Student: What surface does this antibody Fv cover on its target, a CARDB domain-containing protein?

The target sequence is: MAQYADIISIDASSEAASGSRVEITIRVKNTYSAPIAIKVAATLEYGAPPYPGTVIPVDWTNVDAQVTWPFSGYFYMPGQKVTVRVKSFWYGADGVWYADDEMTKTVNLASVGSPNISDFRIADFAKT

The starting heavy and light chains are: VH: QVQLVQSGAEVKKPGSSVKVSCKASGYTFTEYIISWVRQAPGQGLEWMGRIYPKYDIINYAQKFQGRVTITADKSTSTAYMELSSLRSEDTAVYYCARFPGPVPPSGYFDYWGQGTTVTVSS VL: QSVLTQPPSASGTPGQRVTISCSGSSSKDFYFIVNWYQQLPGTAPKLLIYDNNKRPRGVPDRFSGSKSGTSASLAISGLQSEDEADYYCAALDASNSTSVFGGGIKLTVL

Predicted structure:
Amino acid sequence: MAQYADIISIDASSEAASGSRVEITIRVKNTYSAPIAIKVAATLEYGAPPYPGTVIPVDWTNVDAQVTWPFSGYFYMPGQKVTVRVKSFWYGADGVWYADDEMTKTVNLASVGSPNISDFRIADFAKT
Amino acid sequence: QVQLVQSGAEVKKPGSSVKVSCKASGYTFTEYIISWVRQAPGQGLEWMGRIYPKYDIINYAQKFQGRVTITADKSTSTAYMELSSLRSEDTAVYYCARFPGPVPPSGYFDYWGQGTTVTVSS
Amino acid sequence: QSVLTQPPSASGTPGQRVTISCSGSSSKDFYFIVNWYQQLPGTAPKLLIYDNNKRPRGVPDRFSGSKSGTSASLAISGLQSEDEADYYCAALDASNSTSVFGGGIKLTVL
Repeated sequence: MAQYADIISIDASSEAASGSRVEITIRVKNTYSAPIAIKVAATLEYGAPPYPGTVIPVDWTNVDAQVTWPFSGYFYMPGQKVTVRVKSFWYGADGVWYADDEMTKTVNLASVGSPNISDFRIADFAKT
Repeated sequence: QVQLVQSGAEVKKPGSSVKVSCKASGYTFTEYIISWVRQAPGQGLEWMGRIYPKYDIINYAQKFQGRVTITADKSTSTAYMELSSLRSEDTAVYYCARFPGPVPPSGYFDYWGQGTTVTVSS
Repeated sequence: QSVLTQPPSASGTPGQRVTISCSGSSSKDFYFIVNWYQQLPGTAPKLLIYDNNKRPRGVPDRFSGSKSGTSASLAISGLQSEDEADYYCAALDASNSTSVFGGGIKLTVL
């Protein structure tokens, strides 16, 4: 449950070709009444666990009260559909980073058109 | 009524140790961080370290690392600060002070103990 | 390591507005929310301003706090003789998980 570092959105293309660069923006709102330090971590999930490491550096920034901050990053699309899992963190007065919110975004593998594959899918949709 | 009541004044010789207590009442002791802050005569406030009793998370100021030990007794709602290898420059008033809680993103001291004078003289 | 810098002293006359400053080090290693404490002679410090600009119950509204970047200010309007005290700013240093006090400023009311 989000307490102070509320993930508003994960902005990325819904599909990407294998090997292409996918830009990602994670928007996190500070719902506390004063500036707090916030950071995010993003994991690429595809295939079977364990999943590859974080795609966005775990750098923090001060976020003013009630401001939504855009954390920017990128990854290169693997050869299969990806779920991007994002976690937000806030820095406690005890010197500990607390995990707060979690959100996912799916990026599908874009197909490179083949005449047979493309025609088959169009024909199937049109007959149904 | 939140209260932090500290142990009485102490006179110590160089090379010895002192252990100051801070008994908390009026709130759930384990949910709130307690810090120790000292003030030498005519000088400013100097943060020494803190403890979060619920998880036993402890942080020390680098200056005191190796000489200070901060502990808590949950059964008596009492925090302790022990400073070893005392020197004359350790003569000061020692305060305990509480963060508000449960642990917030910011760290301010909403309640302070009355202070404990420690005098180190040969 | 973060350092909070305050001038050693300030003065004013009754009825004046005085401003007490506090400067932090670079923000790249610093998480900057400033709190202010008043210490009357022979007493424990007392919370005066928290979270940059908030007053606890019982603190008069003539005390106000503000922050811009790594600089913070405590303003006292309508200065009174009982305001003669030491004033400390404080902050949390996120880079090494420590609390930091400024050196304090002695305010004299002339």

Tutor: A patch of strands and loops rich in aromatic residues. The structures and binding effects here are all model predictions, so experiments might disagree. Numbering runs sequentially along each chain.

Student: Which direction does binding move with light F32L, in CDR-L1?

Tutor: The start has no reliable pose, so the phenylalanine's contacts are unknown. Predicted binding moves upward, making this mutant the running best. The leucine rests against target I36 and N62, where a smaller, flexible hydrophobe may fit more easily than a ring.

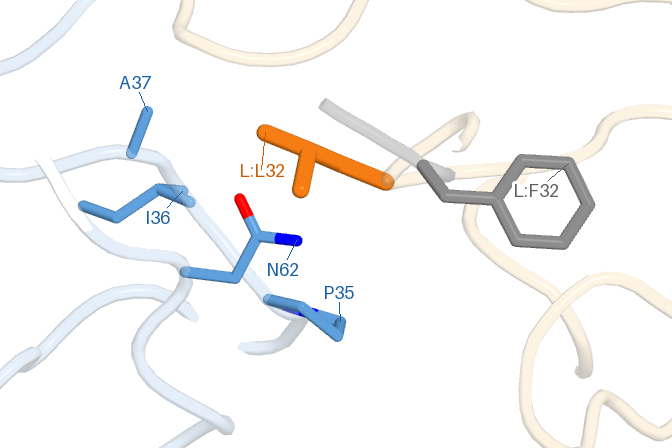
Light F32L, with the old side chain gray, the new one orange, and target P35, I36, A37 and N62 blue. The close-ups each come from a single predicted structure, whose polar contacts are dashed; the discussion ignores those that don't recur across predictions.

Student: Heavy P104, in CDR-H3, shares a backbone-to-backbone hydrogen bond with target A93. Is P104Y tolerated?

Tutor: No, predicted affinity falls sharply, and the mutant cannot be placed with confidence. Perhaps the bulky ring cannot fit while the loop keeps that bond.

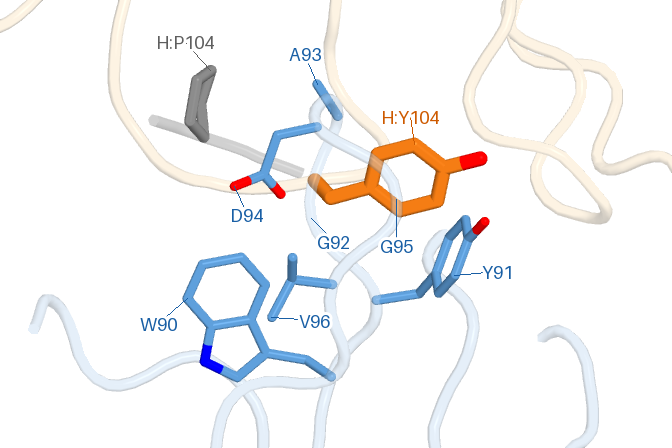
Heavy P104Y laid onto the earlier pose, beside target W90 through V96.

Student: Heavy Y52, in CDR-H2, grazes target D94. Would Y52V count as affinity-maturing?

Tutor: No, it erodes predicted affinity and leaves the pose uncertain. A short, nonpolar valine may be a poor neighbour for the aspartate.

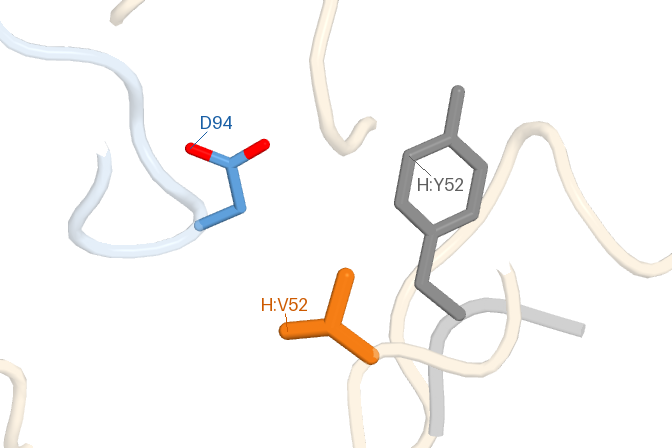
Heavy Y52V beside target D94.

Student: Light Y31, in CDR-L1, has no lasting target contact. How does Y31F compare with the running best?

Tutor: It probably matches it in modelled binding, and is not kept. Phenylalanine makes no lasting contact either, so the hydroxyl seems dispensable. Elsewhere, light A94 gains packing against target Y91.

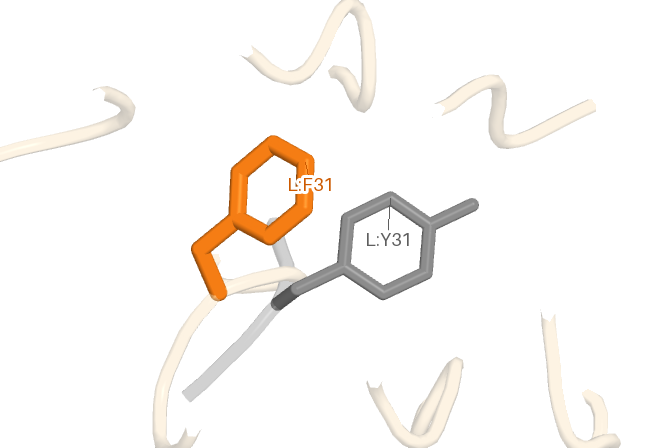
Light Y31F, with no target residue near enough to draw.

Student: Heavy R50, in CDR-H2, lies against target D94 and hydrogen-bonds to its backbone. Does R50Q strengthen the hold?

Tutor: No, computed binding gets weaker, with no dependable pose. Glutamine can donate hydrogen bonds, but arginine's reach and positive charge may matter beside this acidic loop.

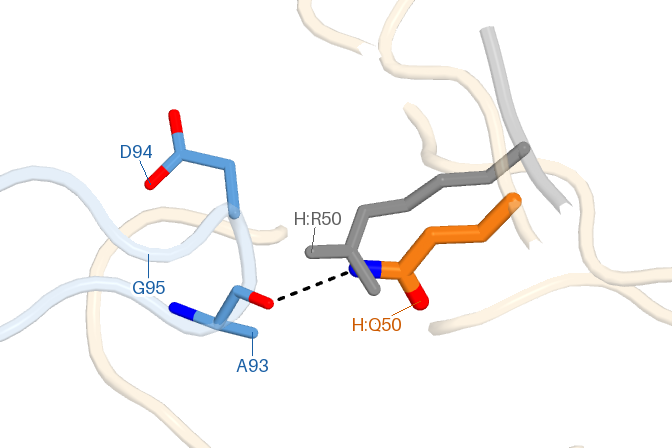
Heavy R50Q with target A93, D94 and G95.

Student: Heavy G107 brushes target A93. Light D51 hydrogen-bonds to target Y32 and sits against it and A34, while the backbone of light A94 bonds to target Y91. What does heavy G107F with light D51M/A94L do to the complex?

Tutor: It is predicted to weaken it greatly, leaving no clear pose. Losing the aspartate's hydrogen bond or crowding CDR-H3 with a ring could be responsible, but the edits cannot be judged separately.

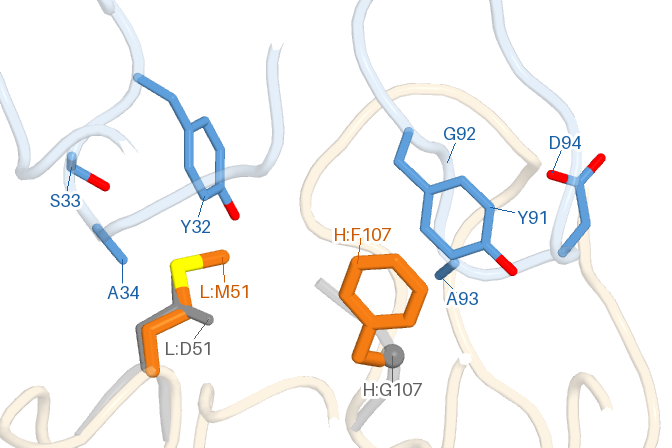
Light D51M and heavy G107F laid onto the earlier pose, near target Y32 through A34 and Y91 through D94.

Student: Back at heavy R50, with its bond to the target D94 backbone, which way does binding move with R50I?

Tutor: Downward in the predictions, and the pose is again unresolved. Neither a neutral polar residue nor a hydrophobe replaces arginine, which suggests that length or charge counts.

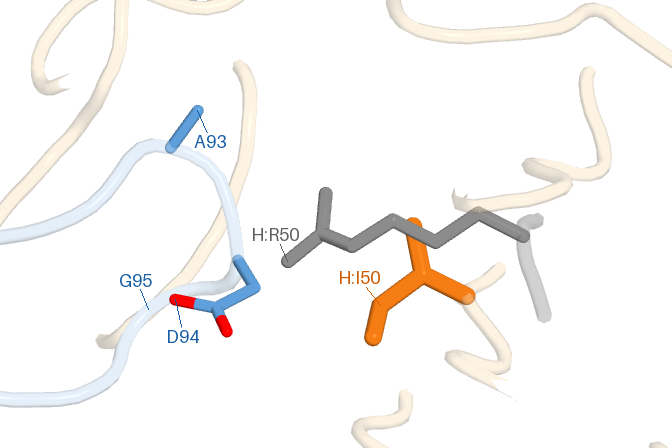
Heavy R50I with target A93, D94 and G95.

Student: Heavy Y55 and light Y31 lack stable target contacts, and heavy P104 has its backbone bond to target A93. Is heavy Y55R/P104K with light Y31F tolerated?

Tutor: Yes, and predicted affinity even improves greatly, so all three edits enter the running best. Heavy K104 keeps the backbone bond and lies against target Y4 and Y32, while heavy R55 skims target D94 and Y98. Light L92 and A94 gain packing on target Y91, though heavy R50 loses its contacts with target D94.

Lysine's long chain and positive tip suit aromatic rings, making it a plausible contributor, but neither heavy edit is tested alone.

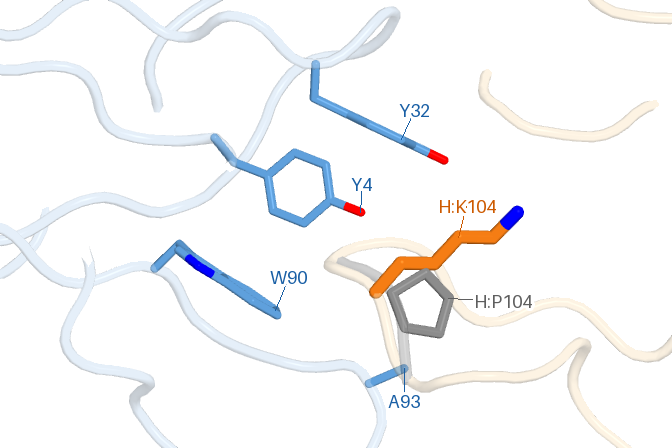
Heavy P104K among target Y4, Y32, W90 and A93.

Student: Light N96, in CDR-L3, makes no persistent target contact. Would N96L mature affinity?

Tutor: No, expected affinity stays flat, and the edit is left behind. Heavy R50 regains packing against target D94, but the leucine finds no steady partner, which may be why little changes.

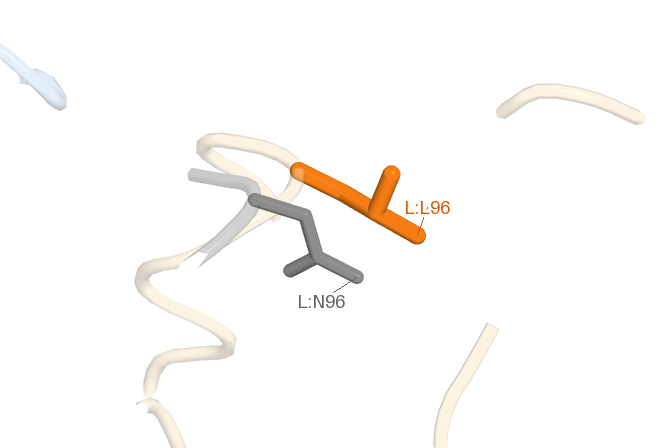
Light N96L, with no target residue near enough to draw.

Student: Light A94, in the same loop, touches target Y91 and bonds to it through its own backbone. How does A94I compare with the running best?

Tutor: It probably outperforms it in computed binding, and takes its place. Isoleucine contacts both W60 and Y91 of the target. The hydrogen bond is no longer seen, so broader hydrophobic packing seems to more than compensate.

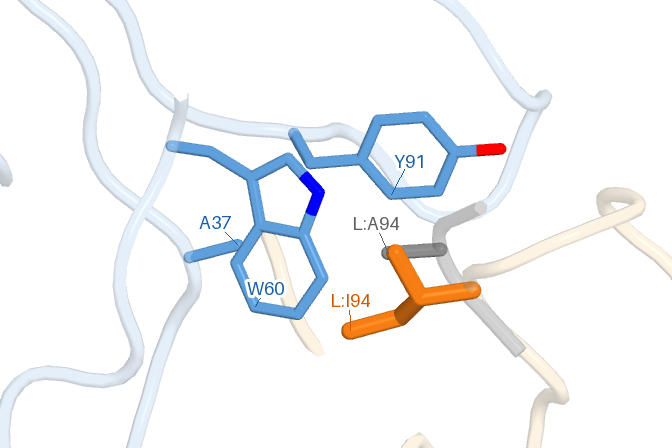
Light A94I with target A37, W60 and Y91.

Student: Heavy K104 leans on target Y4 and Y32 and bonds to the A93 backbone. Does K104D strengthen the hold?

Tutor: No, predicted binding gets much weaker. Aspartate keeps the backbone bond and target Y4 but loses Y32, and heavy V103 comes away from target G92. The backbone bond alone appears insufficient: a short, negative side chain probably suits these rings poorly.

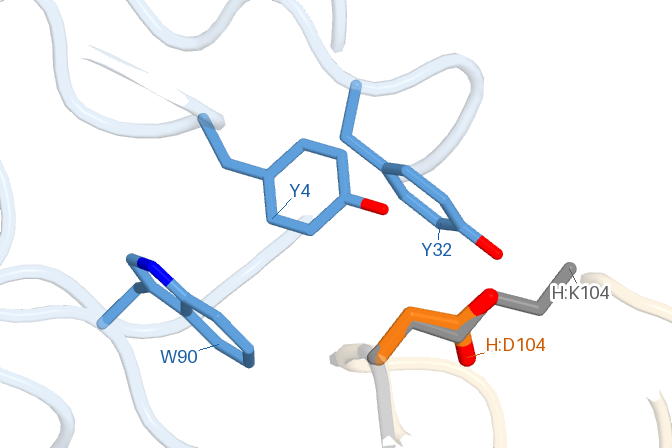
Heavy K104D with target Y4, Y32 and W90.

Student: Heavy Y52 now rests against target D94. What does Y52N do to the strength of the complex?

Tutor: Nothing notable in the predictions, so tyrosine stays. Asparagine hydrogen-bonds to target D94, and the backbone of light I94 gains a bond to target Y91. Given valine's result in an earlier background, polarity may matter more here than a ring.

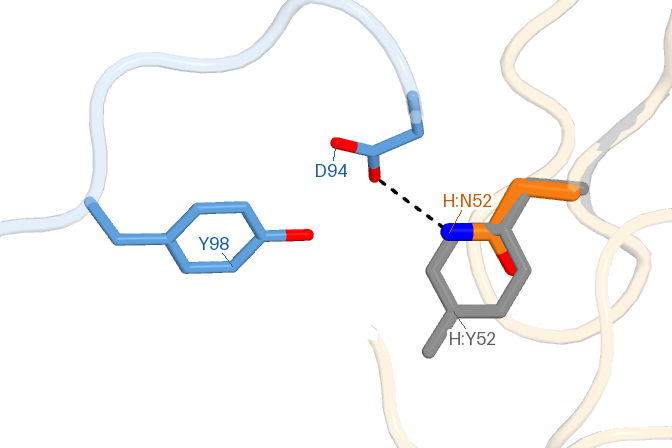
Heavy Y52N with target D94 and Y98.

Student: Heavy G101, in CDR-H3, has no regular contact with the target. Where does binding go with G101N?

Tutor: Steeply downward, as modelled. Asparagine gains no stable contact, while heavy V103 loses target G92 and heavy K104 loses target Y4 and Y32. Glycine may permit a loop shape that positions those neighbours.

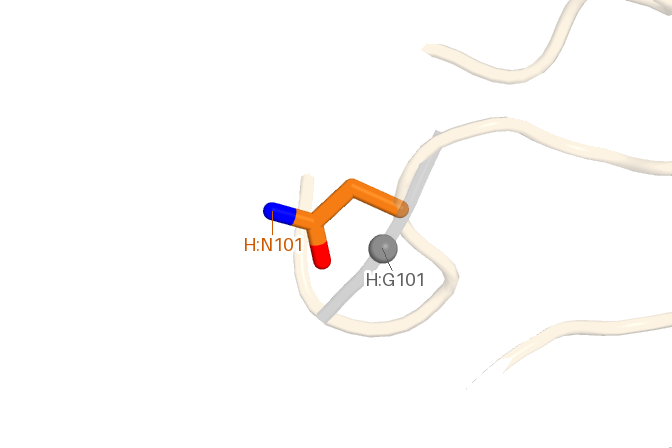
Heavy G101N, with no target residue near enough to draw.

Student: Heavy R50 now hydrogen-bonds to the target A93 backbone, heavy P105 nestles against target Y4, I36 and W90, and light K54 bonds to the target S33 backbone. Is heavy R50Y/P105S with light K54R tolerated?

Tutor: No, much predicted affinity is lost, and no convincing pose emerges. Removing the arginine fits the earlier losses there, and serine offers less hydrophobic surface than proline, but no single edit can be blamed.

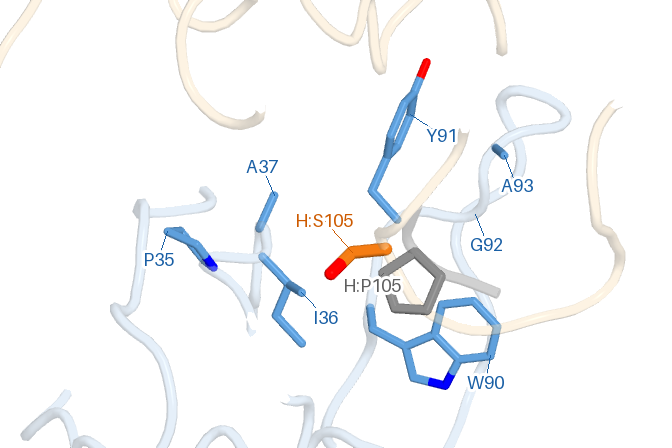
Heavy P105S laid onto the earlier pose, near target P35 through A37 and W90 through A93.

Student: Which design comes out best overall?

Tutor: The one carrying heavy Y55R/P104K and light Y31F/F32L/A94I. It has a confidently modelled interface and is predicted to bind far better than the start.

Its sequence is: VH: QVQLVQSGAEVKKPGSSVKVSCKASGYTFTEYIISWVRQAPGQGLEWMGRIYPKRDIINYAQKFQGRVTITADKSTSTAYMELSSLRSEDTAVYYCARFPGPVKPSGYFDYWGQGTTVTVSS VL: QSVLTQPPSASGTPGQRVTISCSGSSSKDFFLIVNWYQQLPGTAPKLLIYDNNKRPRGVPDRFSGSKSGTSASLAISGLQSEDEADYYCAALDISNSTSVFGGGIKLTVL

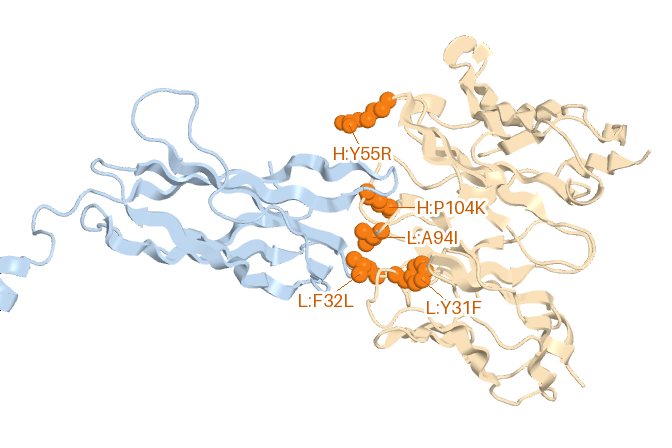
The final complex, with the target pale blue, the binder pale orange, and side chains that differ from the start as orange spheres.

Student: So what does this target want from a binder?

Tutor: The predictions favor a CDR-H3 that bonds to the target A93 backbone and covers the surrounding aromatics. That means lysine at heavy 104 against target Y4 and Y32, flanked by the nonpolar heavy V103 and P105, with glycine at heavy 101. Near target A93 and D94, they favor arginine at heavy 50 and tyrosine or asparagine at heavy 52.

On the light chain, they favor aliphatic residues: leucine at 32 against target P35 through A37 and N62, and isoleucine at 94 against target W60 and Y91. Light D51, K54 and S97 hydrogen-bond to target Y32, S33 and Y91 respectively, though their separate worth is untested.

They disfavor tyrosine or aspartate at heavy 104, glutamine or isoleucine at heavy 50, valine at heavy 52, and asparagine at heavy 101, a position that seems to matter without making any steady contact itself.